Design review of a minibinder against the ArpU family transcriptional regulator of Lactobacillus mulieris

Target sequence: MLNKVQTVANTKYFIKKILPSIAWRSGVGTLDQLALPKLNLLRFKDYERIDKCQRIIIAVNCTLNGLTNKPKKPYKTILVNTCLNGLSETESAQKVGYSSSRHRELKKEALIEFATLFKANQEKEGIKPVIDLTCIQIKEKD

Starting binder sequence: NKIEEIEKGFSQFLQIFLFLLQDHIELIEKLSKSGSEKEREIAKEGKEELENMIKQMYRDYLKELE

Computed backbone of the complex, before any changes:
Amino acid sequence: MLNKVQTVANTKYFIKKILPSIAWRSGVGTLDQLALPKLNLLRFKDYERIDKCQRIIIAVNCTLNGLTNKPKKPYKTILVNTCLNGLSETESAQKVGYSSSRHRELKKEALIEFATLFKANQEKEGIKPVIDLTCIQIKEKD
Amino acid sequence: NKIEEIEKGFSQFLQIFLFLLQDHIELIEKLSKSGSEKEREIAKEGKEELENMIKQMYRDYLKELE
Repeated sequence: MLNKVQTVANTKYFIKKILPSIAWRSGVGTLDQLALPKLNLLRFKDYERIDKCQRIIIAVNCTLNGLTNKPKKPYKTILVNTCLNGLSETESAQKVGYSSSRHRELKKEALIEFATLFKANQEKEGIKPVIDLTCIQIKEKD
Repeated sequence: NKIEEIEKGFSQFLQIFLFLLQDHIELIEKLSKSGSEKEREIAKEGKEELENMIKQMYRDYLKELE
């Protein structure tokens, strides 16, 4: 069973505190580029540390583009608005047409889907060790 | 348990941070073994700075769990 509270926290922390440093080392100019359909990234495959950062950035791009993004579940738009483009929660809620309360719940869903897709996309890119943002619920005491 | 989940989550972020600063860490280790007292003092200050950064990372992580 997924620990949703911990998974949301891990995903928020990764995007806010870790991802900017990985992006900078990868040669990405601004974070808003991460959600583009085609990532403009000059690969440095012979530079192990840069290449690993670049593979993570590719996995992030694939994850953002694979997110559900339809009127009832505008997950990609919410995460791009609030995590990459710096919109406030209120500004994002207005743009997607939801109350602040509903937007907050949709964002949690989006972060959980991000965590799940990001795990799979890292495996696709051959990233080791995998950055696993999901947290499996620990069984309560017996 | 909750503490174990928190420590597991933070541990992987700490590993990423150390990976990103690997060149800095290697330099600090090299300077710490130098015959020059000046270079050893630079290494000590660098180590203290890294420790303070790690402490701040952990505090920031705990804030996301609130």

All structures and binding effects described here are computed estimates that only experiments could confirm.

1. With binder isoleucine 6 changed to tyrosine, the design is predicted to bind far less readily than the starting design. Ile6, on the first helix, only grazes target Gln6, yet the tyrosine variant cannot be placed on the target with confidence. The ring may be too bulky here, though so light a contact does not explain the drop. The starting design remains the running best.

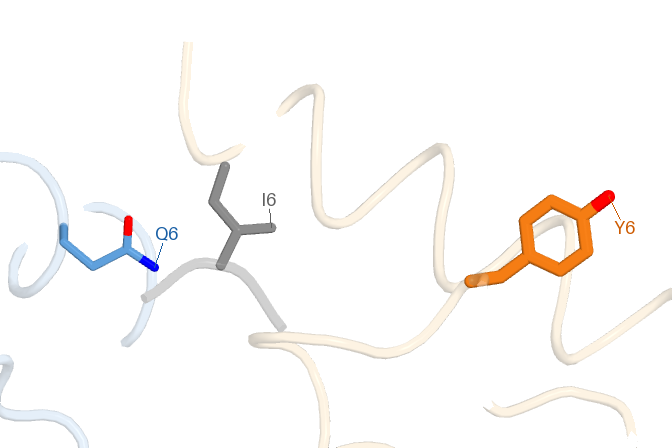
Isoleucine 6 to tyrosine, laid onto the earlier pose beside target Gln6, with the old side chain gray, the new one orange and the target blue. In every panel, a dashed line is a polar contact in that particular model; the discussion ignores those that don't recur across predictions.

2. As a result of changing leucine 65 to valine, predicted affinity holds about level. Binder Leu65, near the end of the second helix, rests against target Gln6 and Ala9, while the shorter valine reaches only Ala9. Binder Glu64 loses its salt bridge to target Lys12, but binder Gln12 and Leu20 gain contact with target Ile131 and Arg25, respectively. These shifts may offset each other, and the change is not kept.

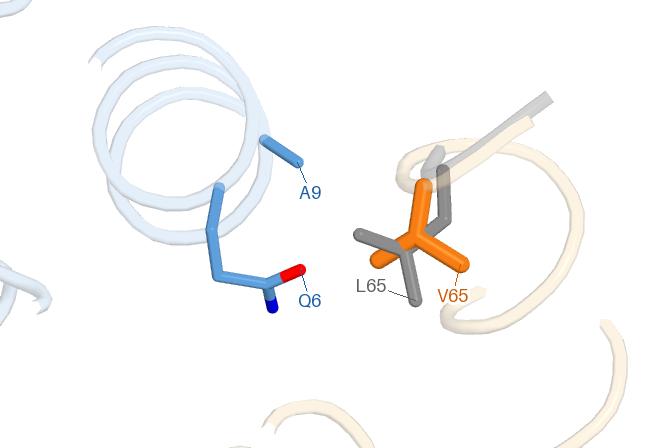
Leucine 65 to valine, with target Gln6 and Ala9.

3. Per the model, changing phenylalanine 13 to serine moves binding sharply downward from the running best. Binder Phe13, on the first helix, sits among target Asn10, Tyr13, Phe14, Ile18 and Leu133. Serine yields no reliable complex, probably because a small polar group leaves this largely hydrophobic pocket empty. Phenylalanine stays.

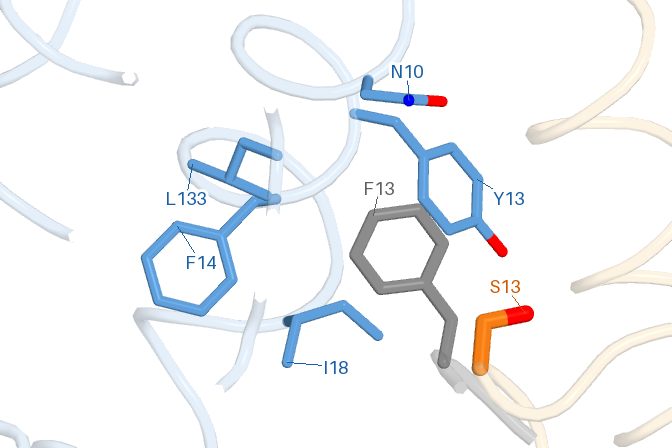
Phenylalanine 13 to serine, laid onto the earlier pose among target Asn10, Tyr13, Phe14, Ile18 and Leu133.

4. The computed effect of phenylalanine 13 to threonine is a large reduction in binding. Threonine offers one more methyl group than serine, but the binder again finds no dependable placement. That methyl is presumably no substitute for a ring that touches both aromatic and aliphatic walls of the pocket. The change is dropped.

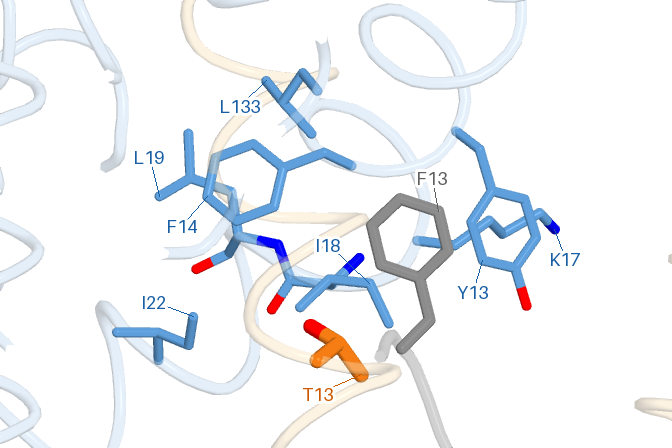
Phenylalanine 13 to threonine, laid onto the earlier pose near target Tyr13, Phe14, Ile18 and Leu133.

5. Aspartate 60 to glutamine is evaluated next, and the result is modelled as a far looser binder than the running best. Binder Asp60, on the second helix, lies against target Lys17 and forms a salt bridge with it. With neutral glutamine the bound arrangement becomes uncertain, which suggests that the charge pairing matters. Aspartate stays.

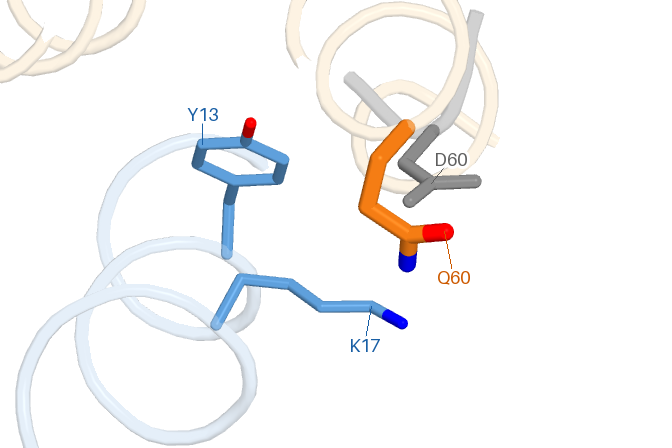
Aspartate 60 to glutamine, laid onto the earlier pose beside target Tyr13 and Lys17.

6. With tyrosine 61 changed to isoleucine, the binder is expected to engage the target much less readily. Binder Tyr61, on the second helix, hydrogen bonds to target Gln6 and Asn10 and leans against target Tyr13. Isoleucine has neither a hydroxyl nor a ring, a likely reason that no convincing complex emerges. Tyrosine is retained.

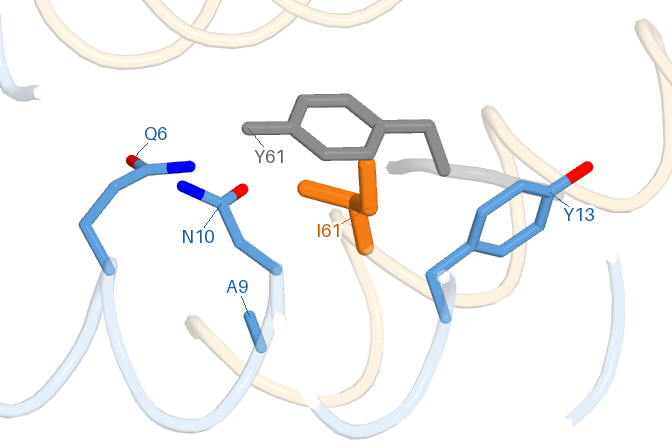
Tyrosine 61 to isoleucine, with target Gln6, Ala9, Asn10 and Tyr13.

7. As a result of changing glutamate 64 to tryptophan, predicted affinity decreases steeply. Binder Glu64, on the second helix, contacts target Ala9, Lys12 and Tyr13 and forms salt bridges with Lys12 and Lys16. The variant has no trustworthy placement. Lost charge and added bulk could each be responsible, and the change is discarded.

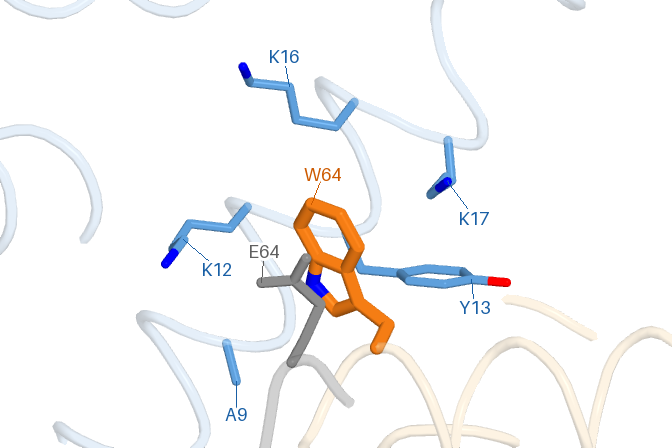
Glutamate 64 to tryptophan, with target Ala9, Lys12, Tyr13 and Lys16.

8. Per the model, changing glutamate 5 to methionine moves binding upward. Binder Glu5, early in the first helix, hydrogen bonds to target Asn3 and touches target Cys135. Methionine gives up the hydrogen bond but keeps the cysteine contact, while binder Leu20 gains packing against target Arg25. A flexible nonpolar chain may suit the cysteine's surroundings better than a carboxylate, which is costly to strip of water. This variant becomes the running best.

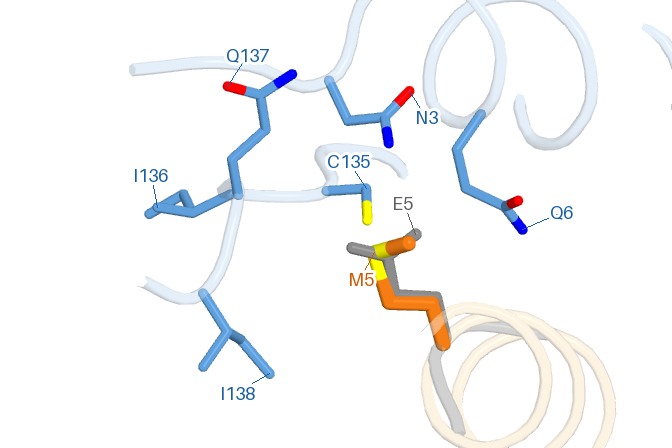
Glutamate 5 to methionine, with target Asn3, Gln6, Cys135 and Ile138.

9. The predicted effect of phenylalanine 13 to tyrosine, judged against the running best, is a large reduction in binding. Only a hydroxyl is added, yet the binder can no longer be positioned reliably. The pocket around target Phe14, Ile18 and Leu133 may lack room or a partner for it. Together with serine and threonine, this points to a need for both size and nonpolar character. Phenylalanine stays.

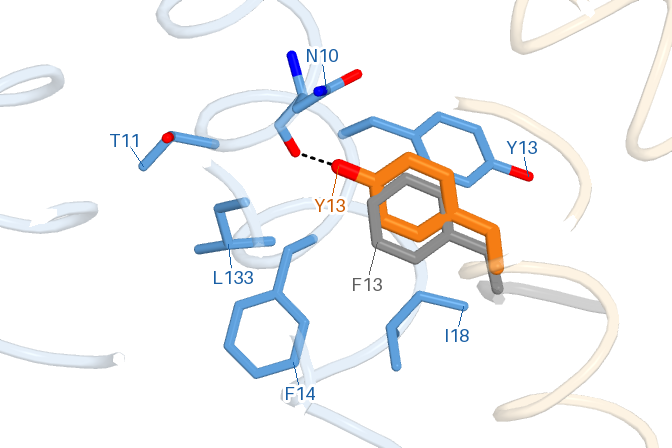
Phenylalanine 13 to tyrosine, with target Asn10, Tyr13, Phe14, Ile18 and Leu133.

10. Histidine 24 to glutamine is evaluated next, and the result is modelled as a tighter binder than the running best. Binder His24, on the first helix, has no lasting contact with the target, and glutamine merely brushes target Arg25. The contacts offer little explanation for the gain. Gln24 is carried forward alongside Met5.

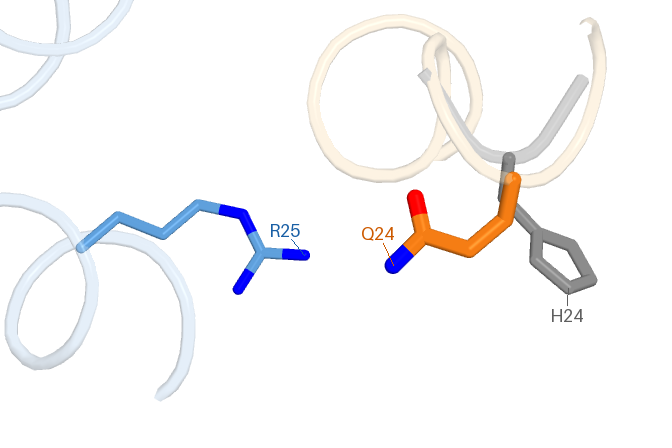
Histidine 24 to glutamine, with target Arg25.

11. With leucine 20 changed to histidine, the design is predicted to bind far less readily. Binder Leu20, on the first helix, lies against target Ile22 and Arg25, and its backbone hydrogen bonds to that arginine. Histidine touches both residues and also hydrogen bonds to Arg25, so lost partners do not account for the result. A polar ring may simply fit less well than leucine beside target Ile22. The change is dropped.

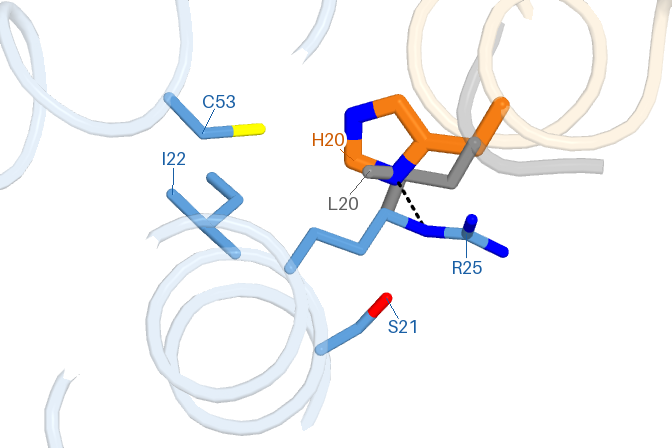
Leucine 20 to histidine, with target Ser21, Ile22, Arg25 and Cys53.

12. After lysine 47 is changed to valine, computed affinity roughly holds. Neither side chain at this second-helix position makes persistent contact with the target, which probably explains the tolerance. Binder Met5 picks up a contact with target Asn3, to no evident benefit. The running best keeps its lysine.

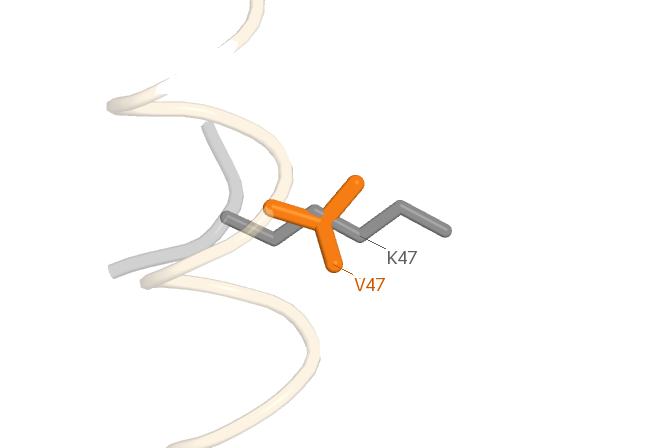
Lysine 47 to valine, with no target residue close enough to be drawn.

13. Per the model, changing glycine 9 to asparagine moves binding upward from the running best. Binder Gly9, on the first helix, makes no consistent contact, whereas asparagine reaches target Gln6 and Asn10 and hydrogen bonds to the latter. Meanwhile target Ile22 gains contact with binder Ile16 and loses it with binder Leu20. The benefit plausibly comes from filling a gap with an amide that complements the target's own amides. Asn9 joins Met5 and Gln24 in the running best.

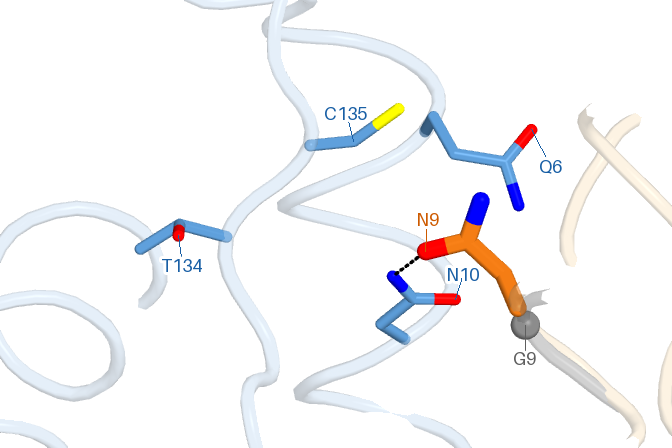
Glycine 9 to asparagine, with target Gln6, Asn10, Thr134 and Cys135.

14. The modelled effect of leucine 20 to isoleucine is a large reduction in binding. The backbone hydrogen bond to target Arg25 gives way to contact with target Ile18, and the binder shifts position. Binder Met5 leaves target Cys135, and binder Asn9 trades its packing against target Gln6 and its bond to Asn10 for a hydrogen bond to Gln6. Binder Gln12 now meets target Asn10 and Cys135, apparently without compensating. Branching close to the backbone may disturb how the helix sits, so this position seems sensitive to shape. Leucine stays.

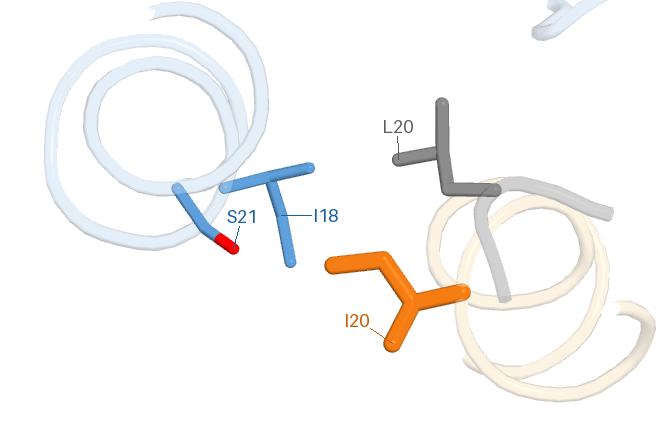
Leucine 20 to isoleucine, with the old binder laid onto the new pose near target Ile18 and Ser21.

15. Aspartate 60 to tryptophan is evaluated next, and the result is predicted to be a much looser binder than the running best. Tryptophan cannot form the salt bridge to target Lys17, and no well-defined complex appears. Since glutamine fares similarly, the missing negative charge is the likeliest shared cause. Aspartate is retained.

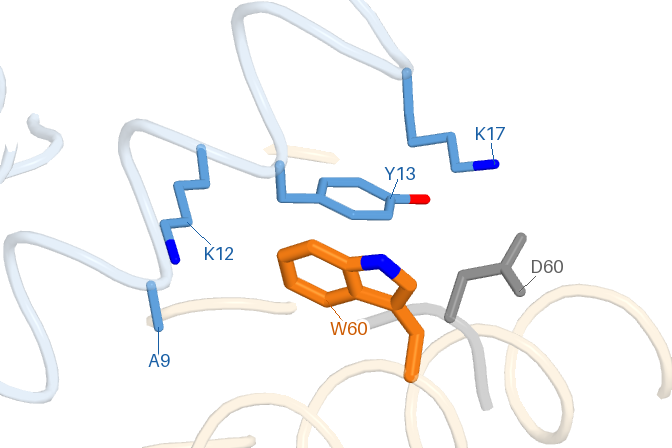
Aspartate 60 to tryptophan, with target Ala9, Lys12, Tyr13 and Lys17.

16. With leucine 65 changed to phenylalanine, the design is expected to bind about as before. The ring rests against target Gln6 and Ala9, as leucine does, while binder Ile16 loses touch with target Ile22. Taken with the valine variant, this suggests that the helix end accepts nonpolar side chains of varied size. The change is not kept.

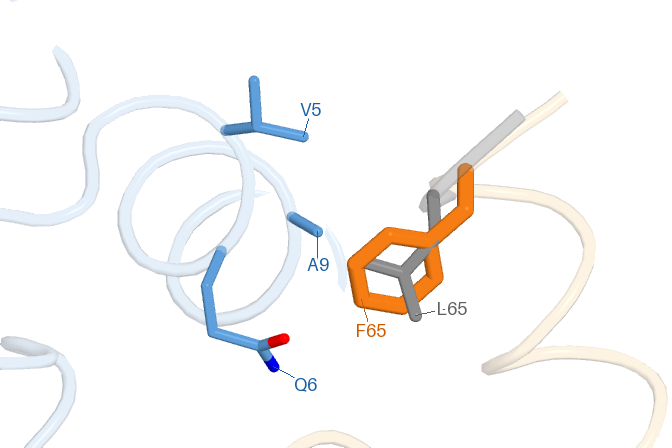
Leucine 65 to phenylalanine, with target Val5, Gln6 and Ala9.

17. As a result of changing isoleucine 16 to valine, predicted affinity stays about level. Binder Ile16, on the first helix, touches target Ile18, Ile22 and Ile131, while valine keeps only Ile131. The contacts afforded by the extra carbon therefore seem to add little. The running best keeps isoleucine.

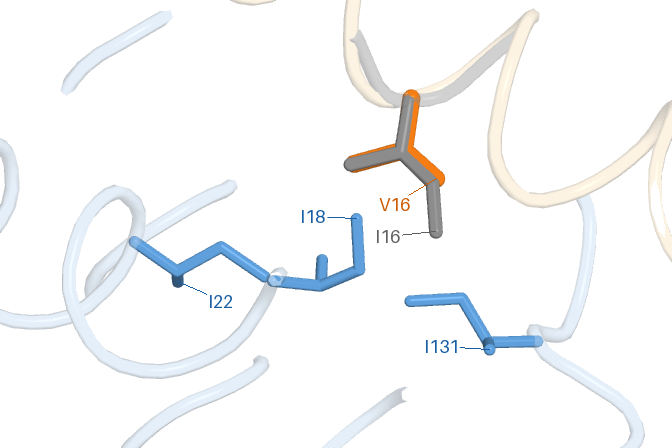
Isoleucine 16 to valine, with target Ile18, Ile22 and Ile131.

The best design overall combines glutamate 5 to methionine, glycine 9 to asparagine and histidine 24 to glutamine. It is predicted to bind far better than the starting design, and its interface is modelled with confidence.

Final binder sequence: NKIEMIEKNFSQFLQIFLFLLQDQIELIEKLSKSGSEKEREIAKEGKEELENMIKQMYRDYLKELE

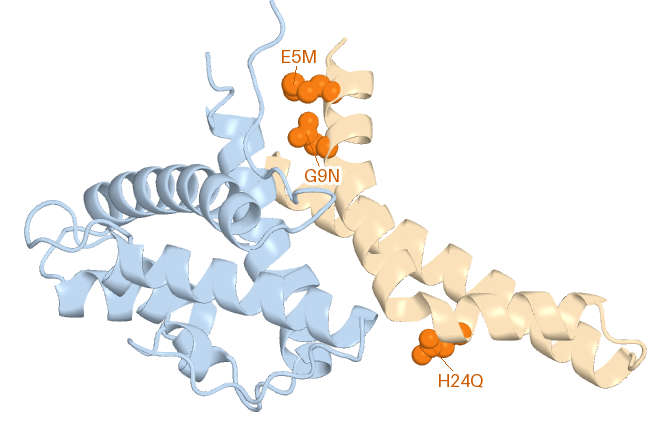
The whole final complex, with the target pale blue, the binder pale orange and the side chains that differ from the start as orange spheres.

Against this target, the predictions favor a hydrophobic anchor surrounded by well-matched polar groups. The anchor is binder Phe13, in the pocket lined by target Tyr13, Phe14, Ile18 and Leu133. Beside it, binder Asn9 and Tyr61 supply hydrogen bonds to the patch formed by target Gln6 and Asn10. Acidic side chains are favored at binder positions 60 and 64, opposite target Lys17, Lys12 and Lys16. Methionine is preferred to glutamate at binder position 5, next to target Cys135, and binder Leu20 and Gln24 are preferred near target Arg25.

Other contacts in the final model are untested by any change. Binder Phe19, Gln22, Asp23 and Glu26 gather around target Arg49, with the acids forming salt bridges. Binder Gln12 hydrogen bonds to the backbone of target Asp132, and the backbone of binder Met57 bonds to target Tyr13.

The predictions leave room in the binder for valine at positions 16 and 47, and for smaller or larger nonpolar residues at 65. They argue against small or hydroxyl-bearing residues at 13, tyrosine at 6, isoleucine at 61, neutral replacements for the acids at 60 and 64, and histidine or even the closely related isoleucine at 20.